The target is a BolA-like protein from Basidiomycota.

Target sequence: MPTTREDLEKAIHDSFRVSHLEIEDQSSGCGANYAIVLVSEDFEGKLSLAKHRMVNEALKEQISQMHAFSQKTFTPKQYEAYLAKGN

Starting binder sequence: GEDALVEPEGDPNDFRFTLDLQGQPFEAEIRRESATEVSITVRDARGRERRLRAPAAQASRALWALLDRIERELLAAQ

Predicted complex (target, then binder):
Amino acid sequence: MPTTREDLEKAIHDSFRVSHLEIEDQSSGCGANYAIVLVSEDFEGKLSLAKHRMVNEALKEQISQMHAFSQKTFTPKQYEAYLAKGN
Amino acid sequence: GEDALVEPEGDPNDFRFTLDLQGQPFEAEIRRESATEVSITVRDARGRERRLRAPAAQASRALWALLDRIERELLAAQ
């Protein structure tokens, strides 16, 4: 049973203090493929891989039903810097 | 806990994801080679690959260990 956008969005909000969230459905019709941008204060003090691990742990059930999952994770400050560079 | 599982029980053959380590994009892929074995590939933005094979039951653990090693190498190069 493929993860829906609504399932994914709810799971993220249940697990993280969300400052900004983008969800892109990249599905090709055979299964769920998603890309996210997640900005959270919960990532403060974490290295990049640690942030990705936190997301994968929190979303383990949803990701298990996907074929591909991509993520960018930021603290609010990192996201501001990311945007200032034209991203 | 620490086993953030990227490879779900419902993924029959391949799983791909992208992530950012120290500001650099990486693409990771788990590909099933047989009933009991997977290959794991992590590719950087310049196209350099690291590959390993692992028992299918250990695929997630092997992938995260490889990513952790890559992140430590990136940090050491700063």

Every structure and binding verdict here comes from computation, not from experiment.

Round 1 makes the swap F15Y in the binder's first strand, which is predicted to diminish binding. Tyrosine adds a hydroxyl to the ring, but neither version docks reliably in the model, so contacts cannot explain the loss. The starting design remains the baseline, the best design so far.

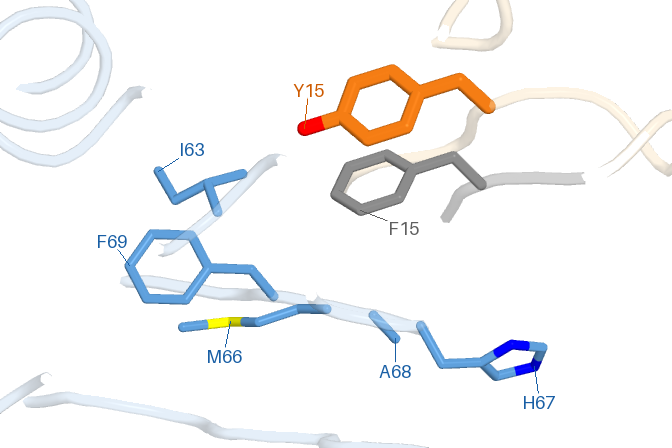
F15Y is shown with the old side chain in gray, the new one in orange, and target Ile63, Met66, His67, Ala68 and Phe69 in blue. Here and below, any dashes link polar atoms that lie close in one sampled model; the description keeps to bonds found in a majority of the models.

Round 2 tries E71K in the binder's first helix, and the variant underperforms in silico. A negative side chain becomes positive, but with the binder's placement still uncertain, no target partner can be tied to the result.

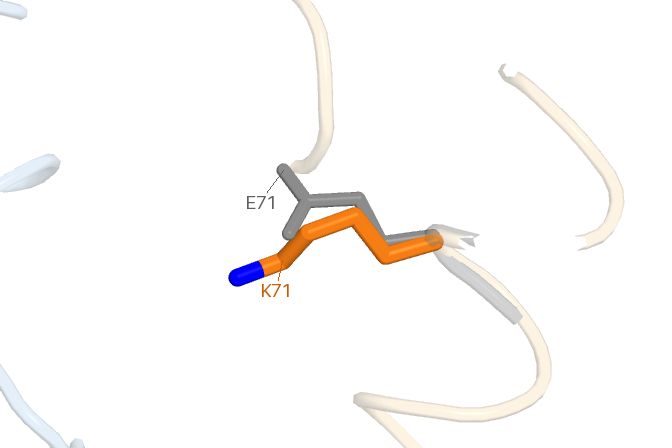
E71K is shown with the old binder laid onto the new pose and no target residue close enough to draw.

In round 3, L21I leaves predicted binding about the same. This strand swap keeps the side chain's size and hydrophobicity while moving its branch point. The model still finds no convincing docked arrangement, and Leu21 stays.

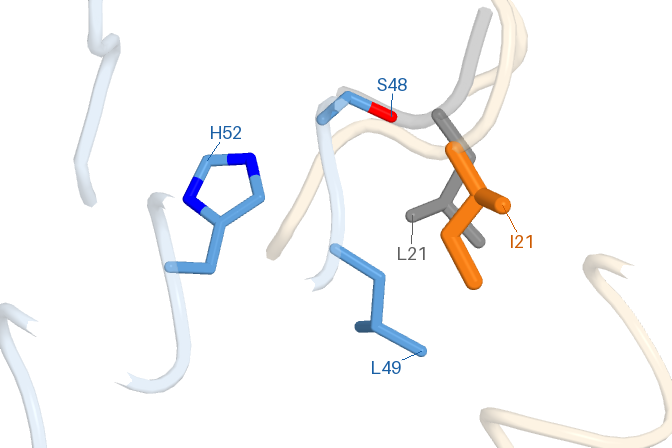
L21I appears with target Ser48, Leu49 and His52.

Round 4 introduces T18F in the same strand, and the design is predicted to bind far more tightly. A defined complex now emerges: binder Phe18 rests against target Ser70, and its backbone hydrogen-bonds to the backbones of target Phe69 and Gln71. This is how neighboring strands pair in a sheet, and the ring plausibly steadies the pairing. T18F enters the baseline.

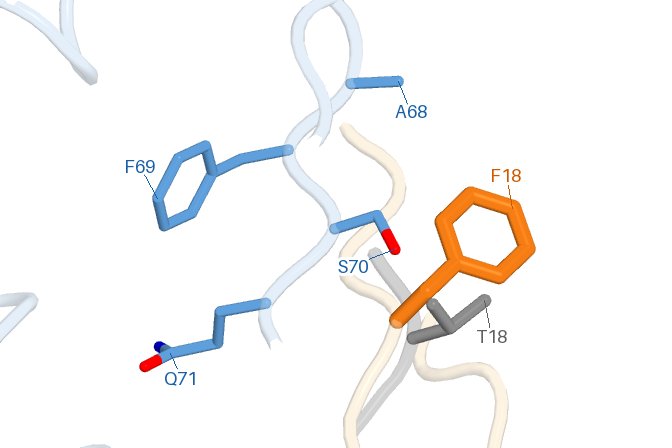
T18F is drawn beside target Ala68, Phe69, Ser70 and Gln71.

With F15S in round 5, the design is expected to be a much weaker binder. Binder Phe15 nestles among target Ile63, Met66, His67 and Ala68, whereas serine only grazes His67. Binder Phe17 also loses its contact with target Phe69. A small polar side chain probably leaves this largely hydrophobic patch uncovered.

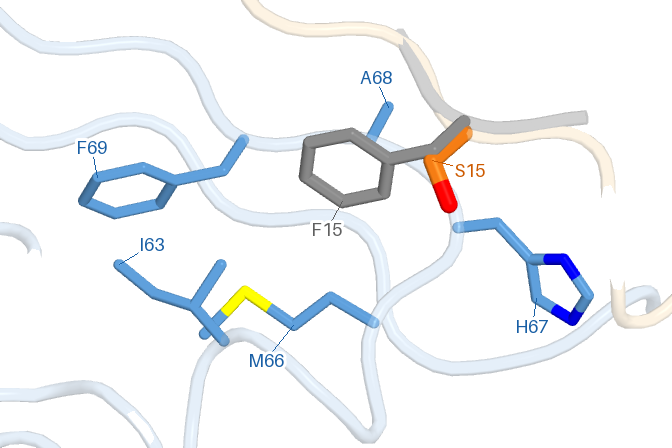
F15S is shown with target Ile63, Met66, His67, Ala68 and Phe69.

Round 6, F18N, underperforms badly in silico. Asparagine keeps the backbone bonds to target Phe69 and Gln71, still touches Ser70, and even adds a hydrogen bond to it. The contacts alone do not explain the drop, though the new bond may poorly repay the cost of stripping water from an amide.

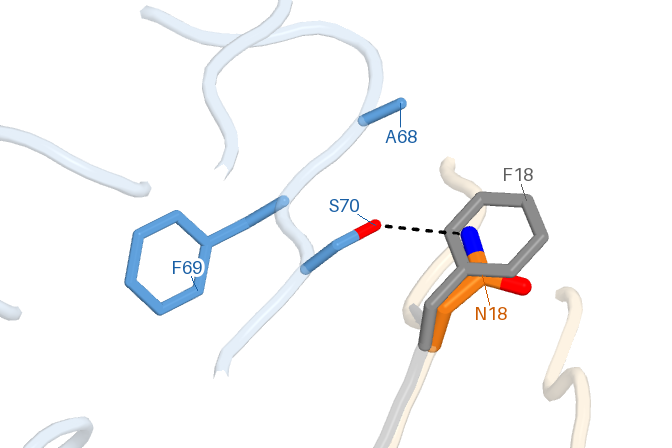
F18N appears alongside target Ala68, Phe69 and Ser70.

Round 7 places E7R in a binder loop and is predicted to boost binding. Glutamate has no lasting partner, but arginine hydrogen-bonds to the backbone of target Ser64 and Met66 and lies against Ser64 and His67. Its guanidinium group can donate to backbone carbonyls, which likely helps. Elsewhere, binder Ala4 meets target Lys60, binder Asp11 and Asn13 engage target His67, and binder Arg16 loses contact with target Ala68. The baseline takes on E7R.

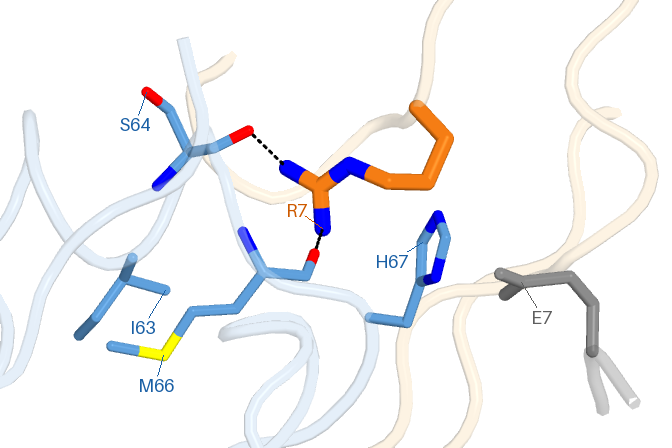
E7R is shown with target Ile63, Ser64, Met66 and His67, the old binder laid onto the new pose.

Round 8 tests L19Q, which makes the design far less likely to bind, by the model. Leu19, on the binder's strand, leans on His52 in a target helix. With glutamine the complex can no longer be placed reliably, suggesting that this contact needs a nonpolar side chain.

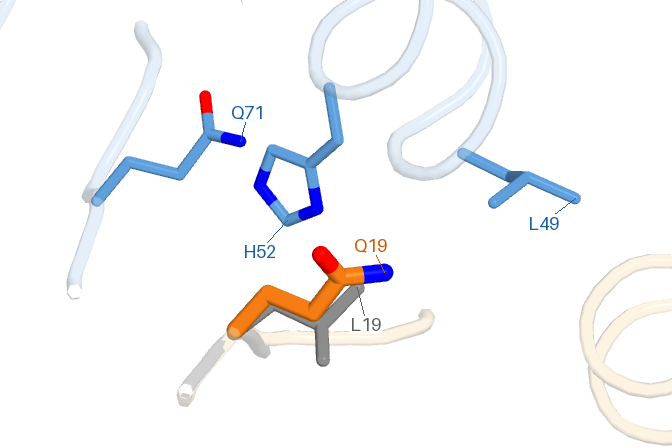
L19Q is drawn with target Leu49, His52 and Gln71.

In round 9, F18W is predicted to diminish binding sharply. Tryptophan touches target Ala68 as well as Ser70 and keeps the backbone bond to Phe69, but loses the one to Gln71. Binder Arg7 and Asp11 lose contacts with target His67, and binder Glu71 loses its bond to target Ser48. The larger ring may push the binder out of alignment.

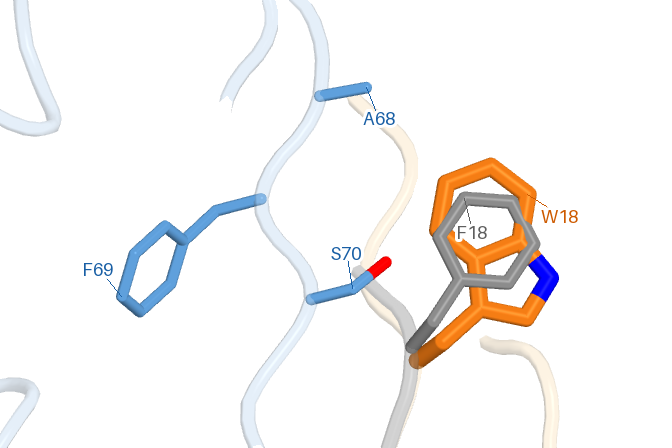
F18W is shown next to target Ala68, Phe69 and Ser70.

Round 10 brings R7M, and the variant is predicted to bind much more weakly. Methionine is long but cannot donate arginine's hydrogen bonds to the backbone of target Ser64 and Met66, and it finds no stable contact of its own. Binder Asn13 also parts from target His67, so Arg7 seems to help hold the surrounding loop in place.

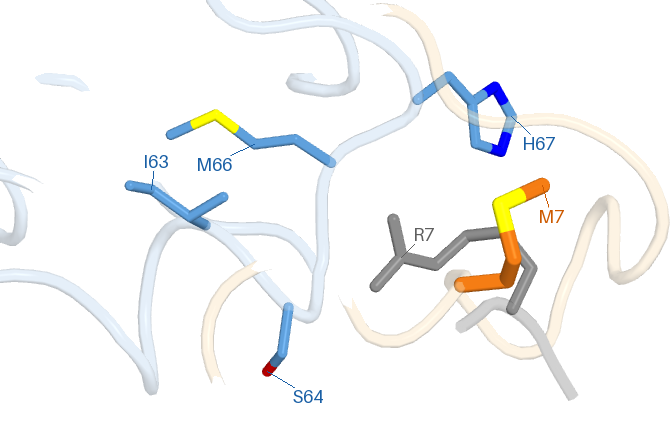
R7M appears with target Ile63, Ser64, Met66 and His67.

W64A, in round 11, is expected to give a far weaker binder. Trp64 extends from the binder's helix across target Leu49, Arg53 and Asn56. Cutting it back to a methyl group leaves no dependable docking, as one would expect if the broad indole ring anchors this side of the interface.

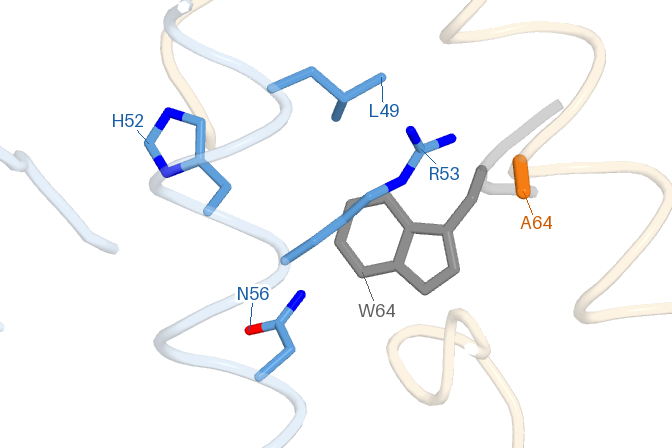
W64A is drawn with target Leu49, His52, Arg53 and Asn56.

Round 12 makes D14P, which outperforms the baseline in silico. Both residues merely brush target His67, so contacts do not account for the gain. Proline restricts the backbone and may settle the loop just before binder Phe15, though removing a charge could also matter. D14P is carried forward.

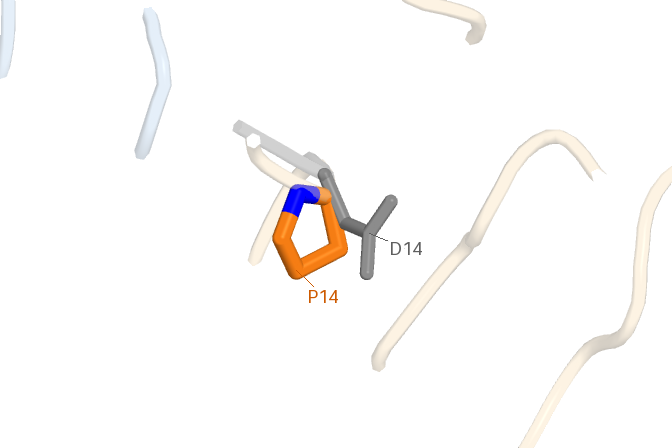
D14P is shown with no target residue near enough to draw.

After F18V in round 13, the design is much less likely to bind, by the model. Valine retains the contact with target Ser70 and the backbone bond to Gln71, but not the bond to Phe69. Binder Phe15 loses target Phe69 too, and binder Arg7 and Asp11 lose contacts with target His67. Since threonine, asparagine, tryptophan and valine all trail phenylalanine, the position appears to select for size and shape beyond simple hydrophobicity.

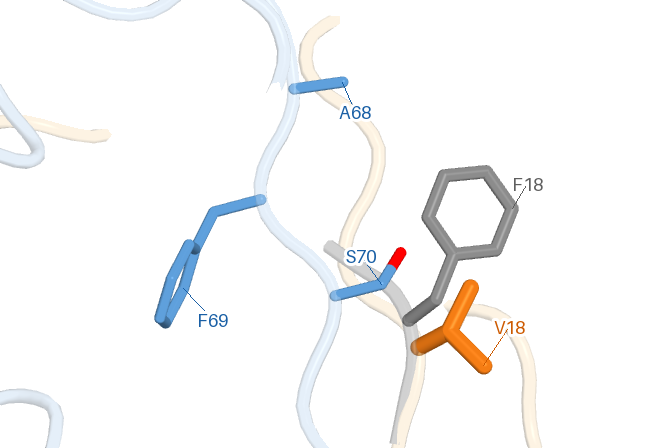
F18V appears beside target Ala68, Phe69 and Ser70.

Round 14 puts L67G in the binder's helix and is predicted to diminish binding greatly. Leucine presses against target Leu49, which glycine hardly reaches. Binder Phe17 and Phe18 also lose their hold on target Gln71, as does binder Arg7 on target His67. Lost hydrophobic contact and a more flexible helix could both contribute.

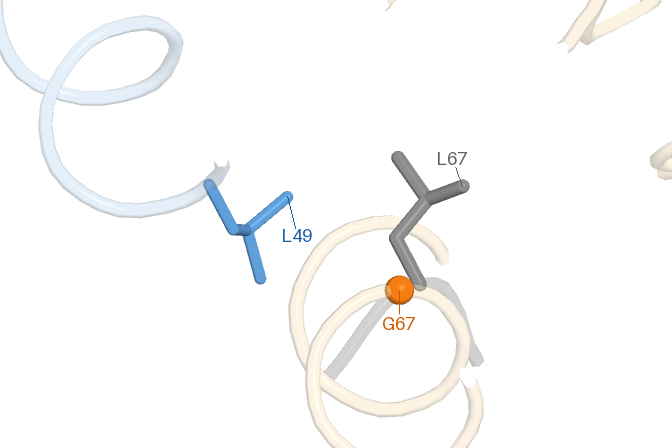
L67G is shown with target Leu49.

Round 15 applies E71K to the present baseline, and the result is predicted to bind far more weakly. Binder Glu71 lies against target Leu47 and Leu49 and hydrogen-bonds to the backbone of Ser48 and Leu49. These two begin a target helix, where exposed backbone NH groups suit a carboxylate. Lysine cannot accept such bonds, which probably explains why the variant has no well-defined placement.

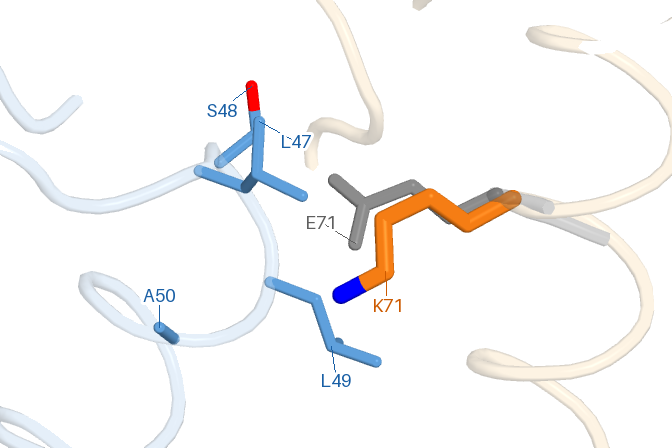
E71K is shown with target Leu47, Ser48, Leu49 and Ala50, the variant laid onto the earlier design's pose.

In round 16, L19N heavily underperforms in silico. Asparagine keeps leucine's contact with target His52, reaches Gln71, and adds hydrogen bonds to His52 and the Gln71 backbone. The contacts therefore look richer and do not explain the loss. Taken with glutamine's result, this suggests that burying an amide here costs more than its bonds return.

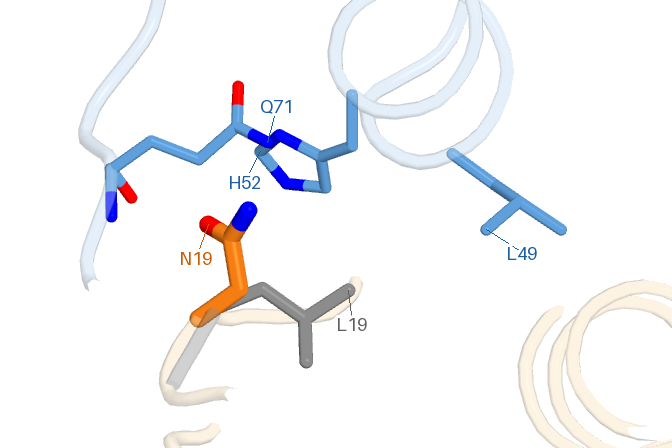
L19N is drawn near target Leu49, His52 and Gln71.

Round 17 tries L21Y, expected to make a much weaker binder. Leucine touches target Leu49, and tyrosine adds Ser48. Binder Arg7 gains a bond to target His67, and binder Trp64 reaches target His52, but binder Arg7, Asn13 and Phe15 lose packing against target Ser64, His67 and Phe69, respectively. The bulky ring may shift the whole interface. Isoleucine's neutral result fits a size limit, although it comes from a design without reliable docking.

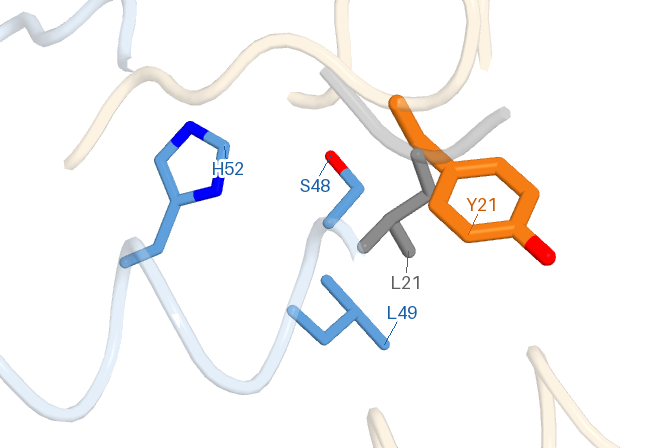
L21Y appears with target Ser48, Leu49 and His52.

With A4P in round 18, the design is more likely to bind, by the model. This binder loop position rests on target Lys60 before and after, so no new partner explains the gain. Proline may stiffen the loop in a useful shape. A4P joins the baseline.

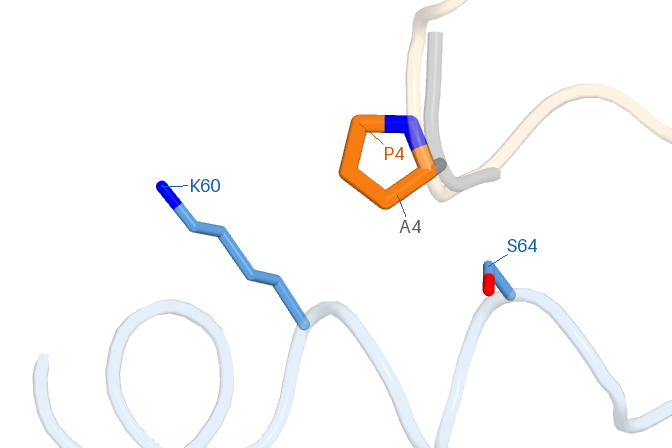
A4P is shown with target Lys60 and Ser64.

Round 19 makes N13D, and predicted binding is essentially unchanged. The two similarly shaped side chains both sit against target His67, and the added charge seems to matter little in this binder loop. The baseline keeps Asn13.

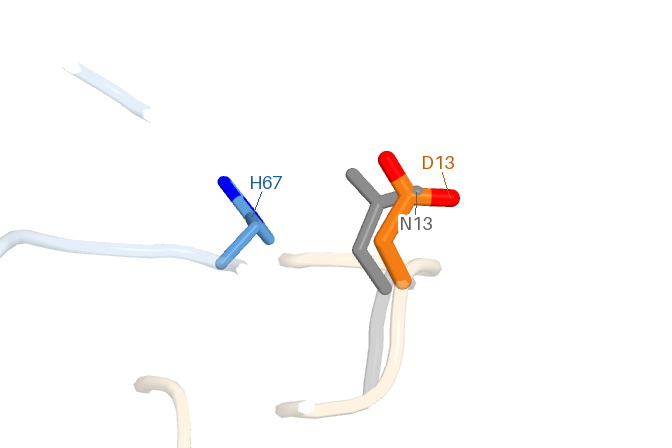
N13D is drawn beside target His67.

The best design of the series carries A4P/E7R/D14P/T18F. It is predicted to bind far more tightly than the start, with a confidently modelled interface.

Its sequence: GEDPLVRPEGDPNPFRFFLDLQGQPFEAEIRRESATEVSITVRDARGRERRLRAPAAQASRALWALLDRIERELLAAQ

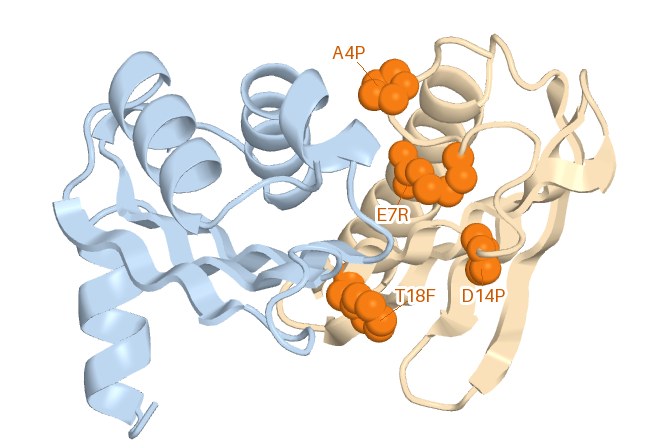
The whole final complex is shown with the target in pale blue, the binder in pale orange, and side chains that differ from the start as orange spheres.

The predictions favor a binder that pairs a strand with target His67, Phe69 and Gln71, using the backbones of binder Arg16 and Phe18. Along that strand they favor phenylalanine at position 18 over target Ser70, phenylalanine at 15 in the patch around target Ile63 and Met66, leucine at 19 against target His52, and a leucine-sized side chain at 21 against target Leu49. Binder Phe17 and Asp20 also make contacts, though no swap tests them.

In the binder's helix, the model prefers large hydrophobic side chains, Trp64 and Leu67, around target Leu49, with the carboxylate of binder Glu71 at the start of the target's helix. In the loops, it prefers Arg7 bonding to the backbone of target Ser64 and Met66, and prolines at 4 and 14, while position 13 accepts asparagine or aspartate.

The predictions argue against polar replacements at binder positions 15, 18 and 19, tryptophan or valine at 18, tyrosine at 21, trimming 64 or 67, giving up arginine at 7, and reversing the charge at 71. At 18 and 19, they favor a well-fitted nonpolar side chain even over one that makes extra hydrogen bonds.